A lone lysine stands among the many acidic residues of this site on the glycine cleavage system H protein of Xanthomonas campestris pv. campestris. The binder is a nanobody, which meets the site with its loops CDR1, CDR2 and CDR3. All structures and binding outcomes here are computed predictions, not measurements.

Target: MSEIPGDLKFLKSHEWARVEGNGRVTVGISDHAQGLLGDLVYVELPAVGDTVQAGNGAAVVESVKAASDVYSPVTGTVVEVNASLSDKPETINEDAYGEGWIFVVEIDDKEQLNELLAPDDYAELLEDDAH

Starting nanobody: QVQLVETGGGLVQPGGSLRLSCAASGFKFRLIDMGWARQVPGKGLEWVSYITDRGRTEYQSSVKGRFTISRDNAKSTVYLQMNSLKPEDTAVYYCARPNYLDILLRGEEPKYYWGQGTQVTVSS

A model of the two together, with the target as the first chain:
């Protein structure tokens, strides 16, 4: 079982959010999610300037086994994308919580962060999967 | 295993009230969003209401103001208080929870776990 970073928040659909403190939220998928997907071969990034809505698809990751939407944990405007993933999608497999970040959203309403799972709650959610 | 058991349905006159209960087991209830859907005779399945693990609620427009969803995490139970019932509310009502683990990998809408349903009939 991989360790769950204590500084992140999570969606139940396995995206993570790192609150940067300047109204920006960095988004990726958890180590659990990349393990389920297997080796990634393609990432469809959002465009800078796109509006995304909490709980809606914002990016797509694709492995040899499957393609999956990456849901945004927050509503806001995309201000940055990890362009290196176009060339090296496997970075997500190698470092899901670090260099495998996918996009950054500038948020309007910080109260939406209260809907996200704390690391301990996310860990409890993963325990249900194990049964 | 996930189990959802609805109770509280029955026959009621227009304008009456019913309270549905859904007892849940087999998962960490406090972390999971819960909802109600209904199967209306001659129509498909439609969402009625949901409540997040944080307690935020949403309602189908036709029931807003008349129905109230709530949850009791200590009892692992979600409720639907149905007031001012109309004949068009006649349906089998199902308690539902999402299956979060299957959703991400398919890019599809969540699969749901459903209960057996409870019949609500609103008739003169």
């Amino acid at each position: 079982m991989s360790e769950i970073p204590g500084d992140l928040k999570f969606l139940k659909s396995h995206e993570w959010a790192r609150v940067e403190g300047n109204g920006r939220v960095t988004v990726g998928i958890s180590d659990h999610a990349q393990g389920l997907l297997g080796d990634l071969v393609y990432v469809e990034l959002p465009a800078v300037g796109d509006t995304v809505q909490a709980g809606n698809g914002a990016a797509v990751v694709e492995s040899v086994k499957a393609a999956s939407d990456v849901y945004s944990p927050v509503t806001g405007t995309v201000v940055e994308v990890n362009a290196s993933l176009s060339d090296k999608p496997e970075t997500i497999n190698e470092d899901a919580y670090g260099e495998g970040w996918i996009f950054v959203v500038e948020i309007d309403d910080k109260e939406q962060l209260n809907e996200l799972l704390a690391p301990d709650d996310y860990a409890e959610l993963l325990e249900d999967d194990a049964h | 295993q996930v189990q959802l058991v609805e109770t509280g349905g029955g026959l009621v006159q227009p304008g009456g009230s019913l309270r549905l209960s859904c007892a849940a087991s087999g998962f960490k209830f406090r972390l999971i969003d819960m909802g109600w859907a209904r199967q209306v005779p001659g129509k498909g399945l439609e969402w009625v209401s949901y409540i997040t693990d944080r307690g935020r609620t949403e309602y189908q427009s036709s029931v807003k103001g008349r129905f109230t969803i709530s949850r009791d995490n200590a009892k692992s139970t979600v409720y639907l208080q149905m007031n001012s019932l109309k004949p068009e509310d006649t349906a089998v009502y199902y308690c539902a929870r999402p299956n979060y683990l299957d959703i991400l990998l398919r890019g599809e809408e969540p699969k749901y776990y459903w209960g057996q349903g409870t019949q609500v009939t609103v008739s003169s």

Numbering runs sequentially along each chain, not by an antibody scheme. Each round changes the baseline, the best design so far.

## Round 1: Three CDR3 positions

Binder L101 rests against target H14, L105 grazes target A66, and G107 has no steady partner. What does L101Y+L105Q+G107Q do?

It gives a poorer predicted binder and is dropped. No reliable bound arrangement emerges, so contacts cannot show which change is responsible.

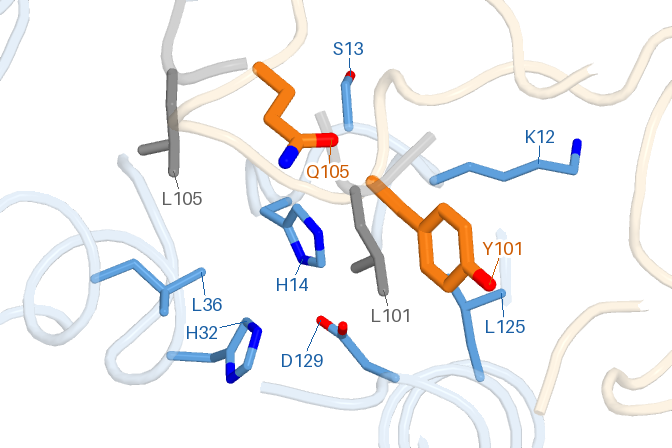
L101Y and L105Q near target H14, H32 and L36, with old side chains gray, new ones orange and target residues blue. Each close-up shows one of several predicted models, with close polar atoms joined by dashes; only those that persist from model to model count as bonds in the text.

## Round 2: Threonine at 103

Binder I103 only brushes target S68. How does the smaller, more polar side chain of I103T fare?

Predicted binding is about the same, and the baseline stays. The nanobody shifts, with T103 lying against target S13 and Y71 and hydrogen-bonding through its backbone to S68. These added contacts bring no evident benefit.

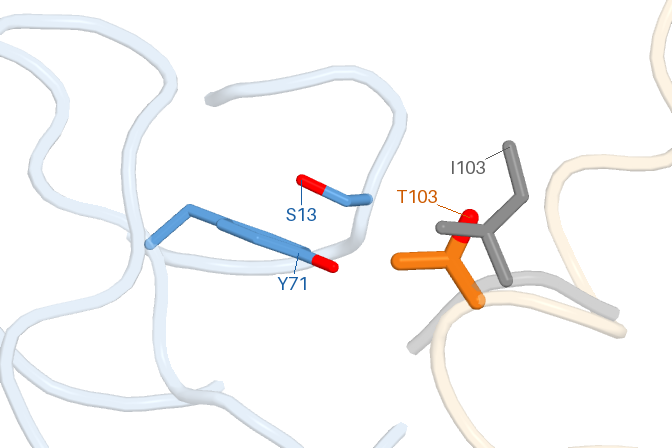
I103T beside target S13 and Y71.

## Round 3: Positions 100 and 104

In CDR3, Y100 leans on target K12, while L104 has no lasting contact. What follows from Y100M+L104R?

The calculation is essentially indifferent, and neither change is kept. In a shifted pose, M100 touches target K12, L125 and D129, and R104 hydrogen-bonds to target S68 and Y71. Losses elsewhere, including binder R30's salt bridge to target E124, may offset these gains.

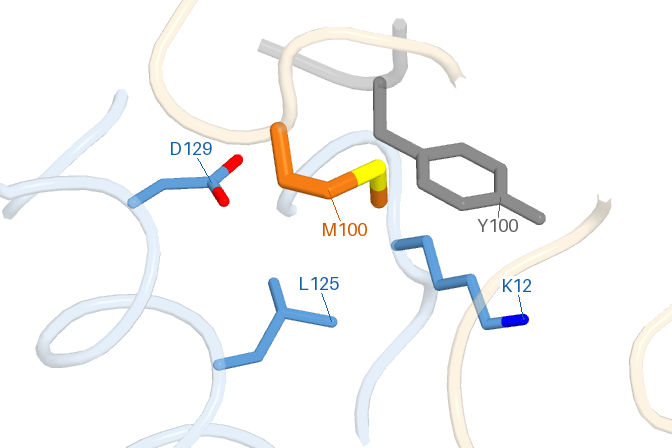
Y100M among target K12, L125 and D129.

## Round 4: Arginine at 105

Binder L105 sits at the limit of contact with target A66. What is the effect of L105R?

The design is predicted to bind far more tightly and becomes the baseline. R105 packs against target A66 and hydrogen-bonds to the backbone of L36. The pose shifts, and binder R97 gains a salt bridge to target D129. Arginine probably suits this spot because its long stem can pack while its tip donates a hydrogen bond, which leucine's side chain cannot do.

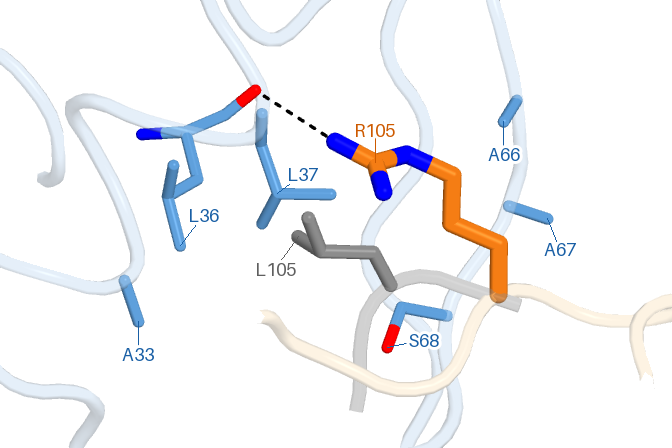
L105R with target L36, L37 and A66.

## Round 5: Positions 56 and 105

R56 in CDR2 pairs with target E115, and binder R105 engages target L36 and A66. How does R56N+R105F compare?

It is computed to be unfavorable, so both arginines stay. N56 has no steady contact, and F105 lies against target L37 and A66 without the hydrogen bond to L36. Either lost polar interaction could explain the decline.

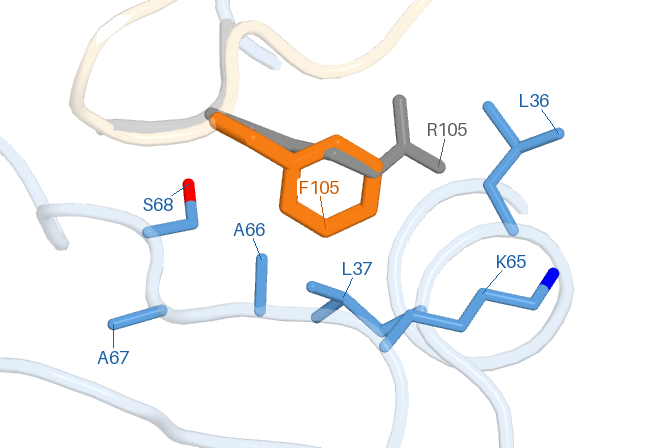
R105F near target L36, L37 and A66.

## Round 6: Positions 27 and 53

F27 in CDR1 skims target D128, and D53 in CDR2 forms a salt bridge with target K12. Where does F27R+D53E lead?

The pair is slightly favored by the calculation and is carried forward. R27 forms a salt bridge with target E127, while E53 keeps the one with K12. Added positive charge may suit this acidic stretch, but other contacts rearrange too, and neither change is tested alone.

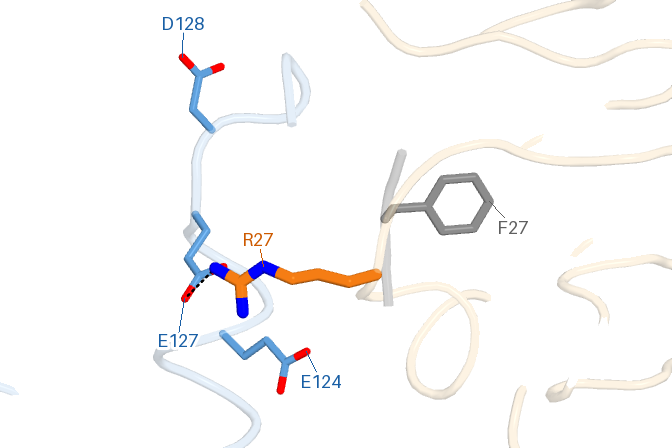
F27R beside target E124, E127 and D128.

## Round 7: Positions 27, 101 and 104

Binder R27 pairs with target E127, and L101 touches target L126, D128 and D129. The backbones of L101 and L104 bond to target H32 and S68, respectively. What does R27F+L101Y+L104Q do?

It yields a better predicted binder, the new baseline. The restored F27 rests on target D128, and Q104 keeps the S68 bond. Y101 nestles against target H32, L126, D129 and A130, its backbone bonding to H14 as well as H32. That fit may contribute, though this round alone cannot assign credit.

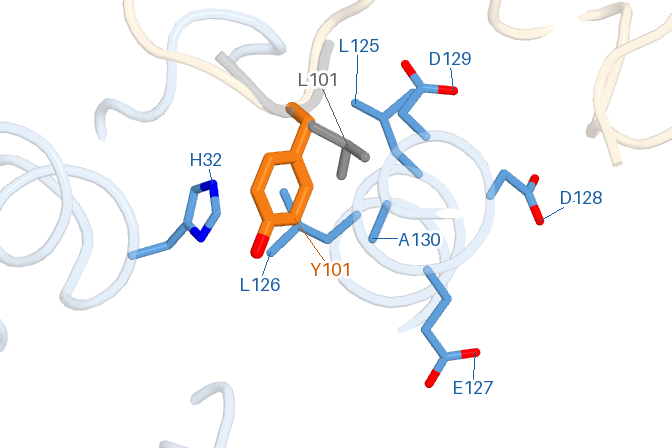
L101Y among target H32, L126, D129 and A130.

## Round 8: Tyrosine at 27

The ring of binder F27 lies against target D128. What happens when F27Y adds a hydroxyl?

Predicted binding hardly moves, and F27 stays. Y27 makes the same contact, and its hydroxyl apparently finds no partner.

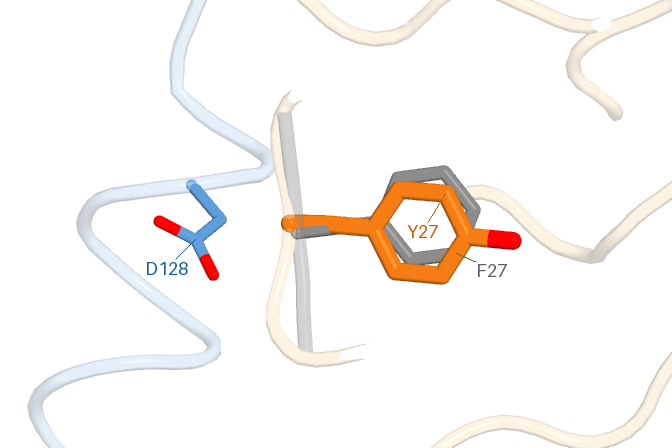
F27Y next to target D128.

## Round 9: Leucine at 101

Binder Y101 contacts target H14, H32, L126, D129 and A130. How does Y101L fare?

It is predicted to bind far more weakly, so tyrosine remains. L101 still touches target H32, D129 and A130 and gains a backbone bond to D129, but loses the H14 bond and the L126 contact. Binder F27 also leaves target D128. This single reversal suggests that tyrosine contributes to the gain in round 7, perhaps by seating the loop better than leucine does.

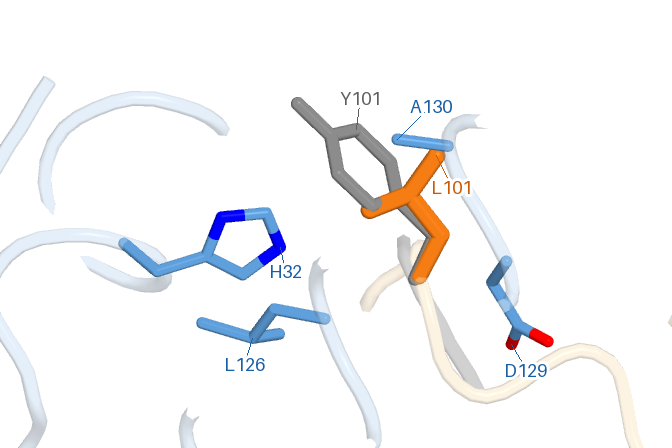
Y101L with target H32, L126, D129 and A130.

## Round 10: Positions 98, 100 and 104

Binder P98 grazes target D129, and Q104's backbone bonds to target S68. Binder Y100 rests on target K12 and L125, with backbone bonds to H14 and D129. What comes of P98R+Y100V+Q104G?

The calculation strongly disfavors it, and the baseline holds. The model gives no dependable pose. Removing proline and adding glycine may loosen CDR3, and valine lacks tyrosine's reach, but these possibilities cannot be separated.

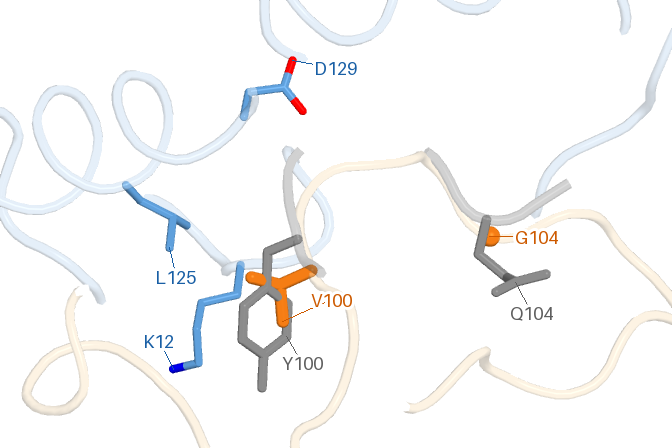
Y100V and Q104G, shown with target K12, L125 and D129.

## Round 11: Positions 53, 101 and 104

Binder E53 pairs with target K12, Y101 lies between target H32 and the C-terminal stretch, and Q104 bonds to target S68. How does E53D+Y101L+Q104P compare?

This is a poorer predicted binder and is set aside. D53 and P104 preserve their predecessors' contacts, but L101 lacks the bonds to target H14 and H32, and binder R105 loses its bond to target L36. Given round 9, leucine is a plausible cause.

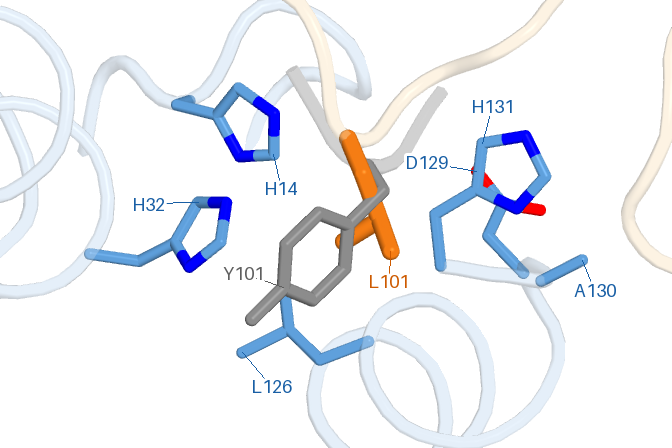
Y101L near target H14, H32, L126 and D129.

## Round 12: Lysine at 54

R54 in CDR2 forms a salt bridge with target E115 and hydrogen-bonds to the backbone of N114. What is the effect of R54K?

The change is computed to be about neutral and is not adopted. K54 keeps the packing and salt bridge with E115 but loses the N114 bond, which therefore seems dispensable.

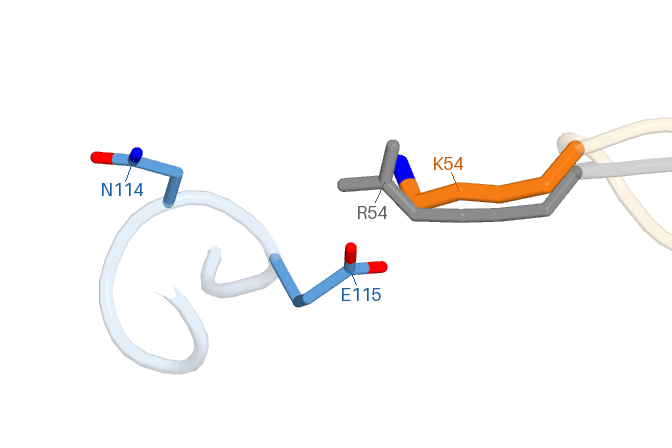
R54K beside target N114 and E115.

## Round 13: Positions 31 and 101

L31 in CDR1 touches target L117 and D121, and its backbone bonds to K12. Binder Y101 bonds to target H14 and H32 and packs along the C-terminal stretch. What does L31Y+Y101T do?

Much weaker binding is predicted, and the baseline stays. Y31 adds hydrogen bonds to target D121 and E124, and T101 adds one to D129 but loses the H14 bond. Binder R97 and Y100 both lose their bonds to D129, so disruption around that aspartate may outweigh the gains. Either change could be responsible.

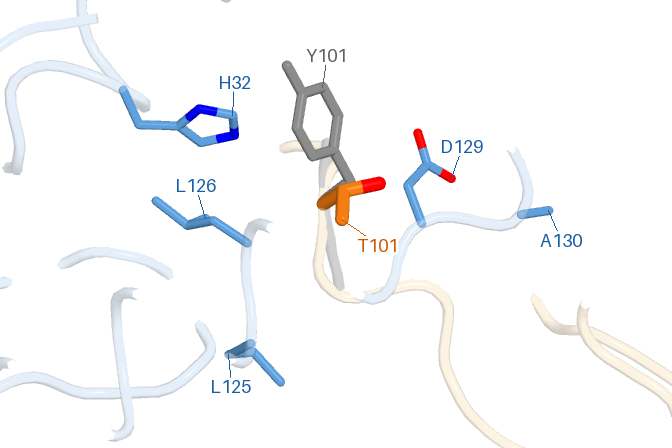
Y101T among target H32, L126 and D129.

## Round 14: Glycine at 101

Binder Y101 packs against target H32, L126, D129 and A130. What happens when Y101G removes the side chain?

Predicted binding is about unchanged, and Y101 is retained. G101 keeps only the backbone bond to target H32, so the contacts do not explain the result. Neither the ring nor the H14 bond can be called essential. Perhaps leucine's branched side chain imposes a cost that both tyrosine and glycine avoid.

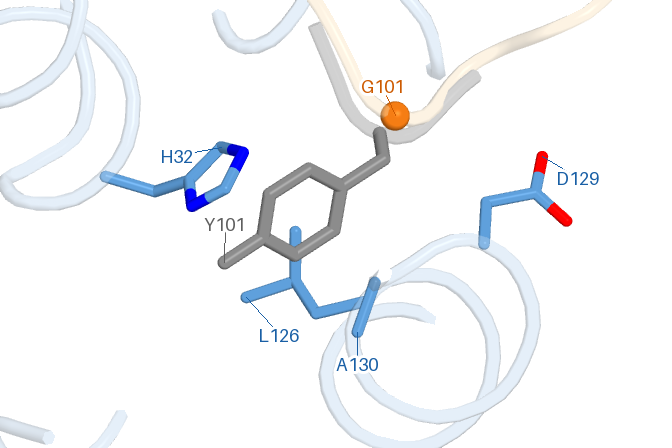
Y101G with target H32, L126, D129 and A130.

## Round 15: Lysine at 97

R97, at the base of CDR3, forms a salt bridge with target D129. How does R97K fare?

It is probably a poorer predicted binder, so R97 stays. K97 keeps the salt bridge, but binder Y101 loses its bond to target H14. Since glycine at 101 tolerates that loss, any penalty may instead reflect how arginine's broad, flat tip holds D129.

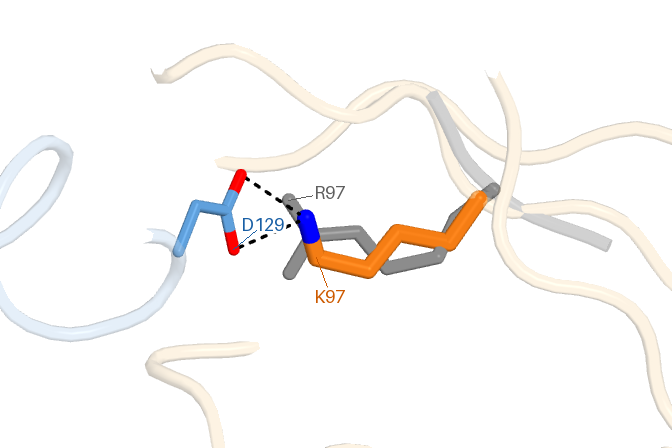
R97K next to target D129.

## What the target wants

The best design comes from round 7. It differs from the start by D53E+L101Y+L104Q+L105R and is predicted to bind far more tightly.

Final nanobody: QVQLVETGGGLVQPGGSLRLSCAASGFKFRLIDMGWARQVPGKGLEWVSYITERGRTEYQSSVKGRFTISRDNAKSTVYLQMNSLKPEDTAVYYCARPNYYDIQRRGEEPKYYWGQGTQVTVSS

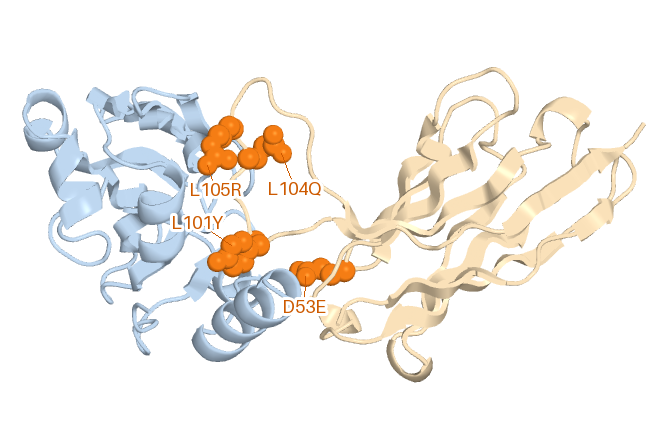
The final complex, with the target pale blue, the binder pale orange and the side chains that differ from the start as orange spheres.

The predictions favor positive side chains facing the target's acids: binder K28 and R30 at D121, arginine or lysine at 54 against E115, and probably arginine at 97 against D129. Target K12 takes an acidic partner at binder position 53, with Y100 packed alongside.

In CDR3, the clearest preference is arginine at 105, reaching the backbone of target L36. Nearby, binder I103 covers target A33, L36 and L37, and binder R106 pairs with target D69. Position 101 favors tyrosine over leucine, although glycine does about as well as tyrosine. Position 104 bonds through its backbone, and position 27 accepts phenylalanine or tyrosine.

The calculation disfavors leucine at 101, replacing R56 and R105 together, and the combinations that put valine at 100 or threonine at 101. Extra contacts alone do not ensure tighter predicted binding.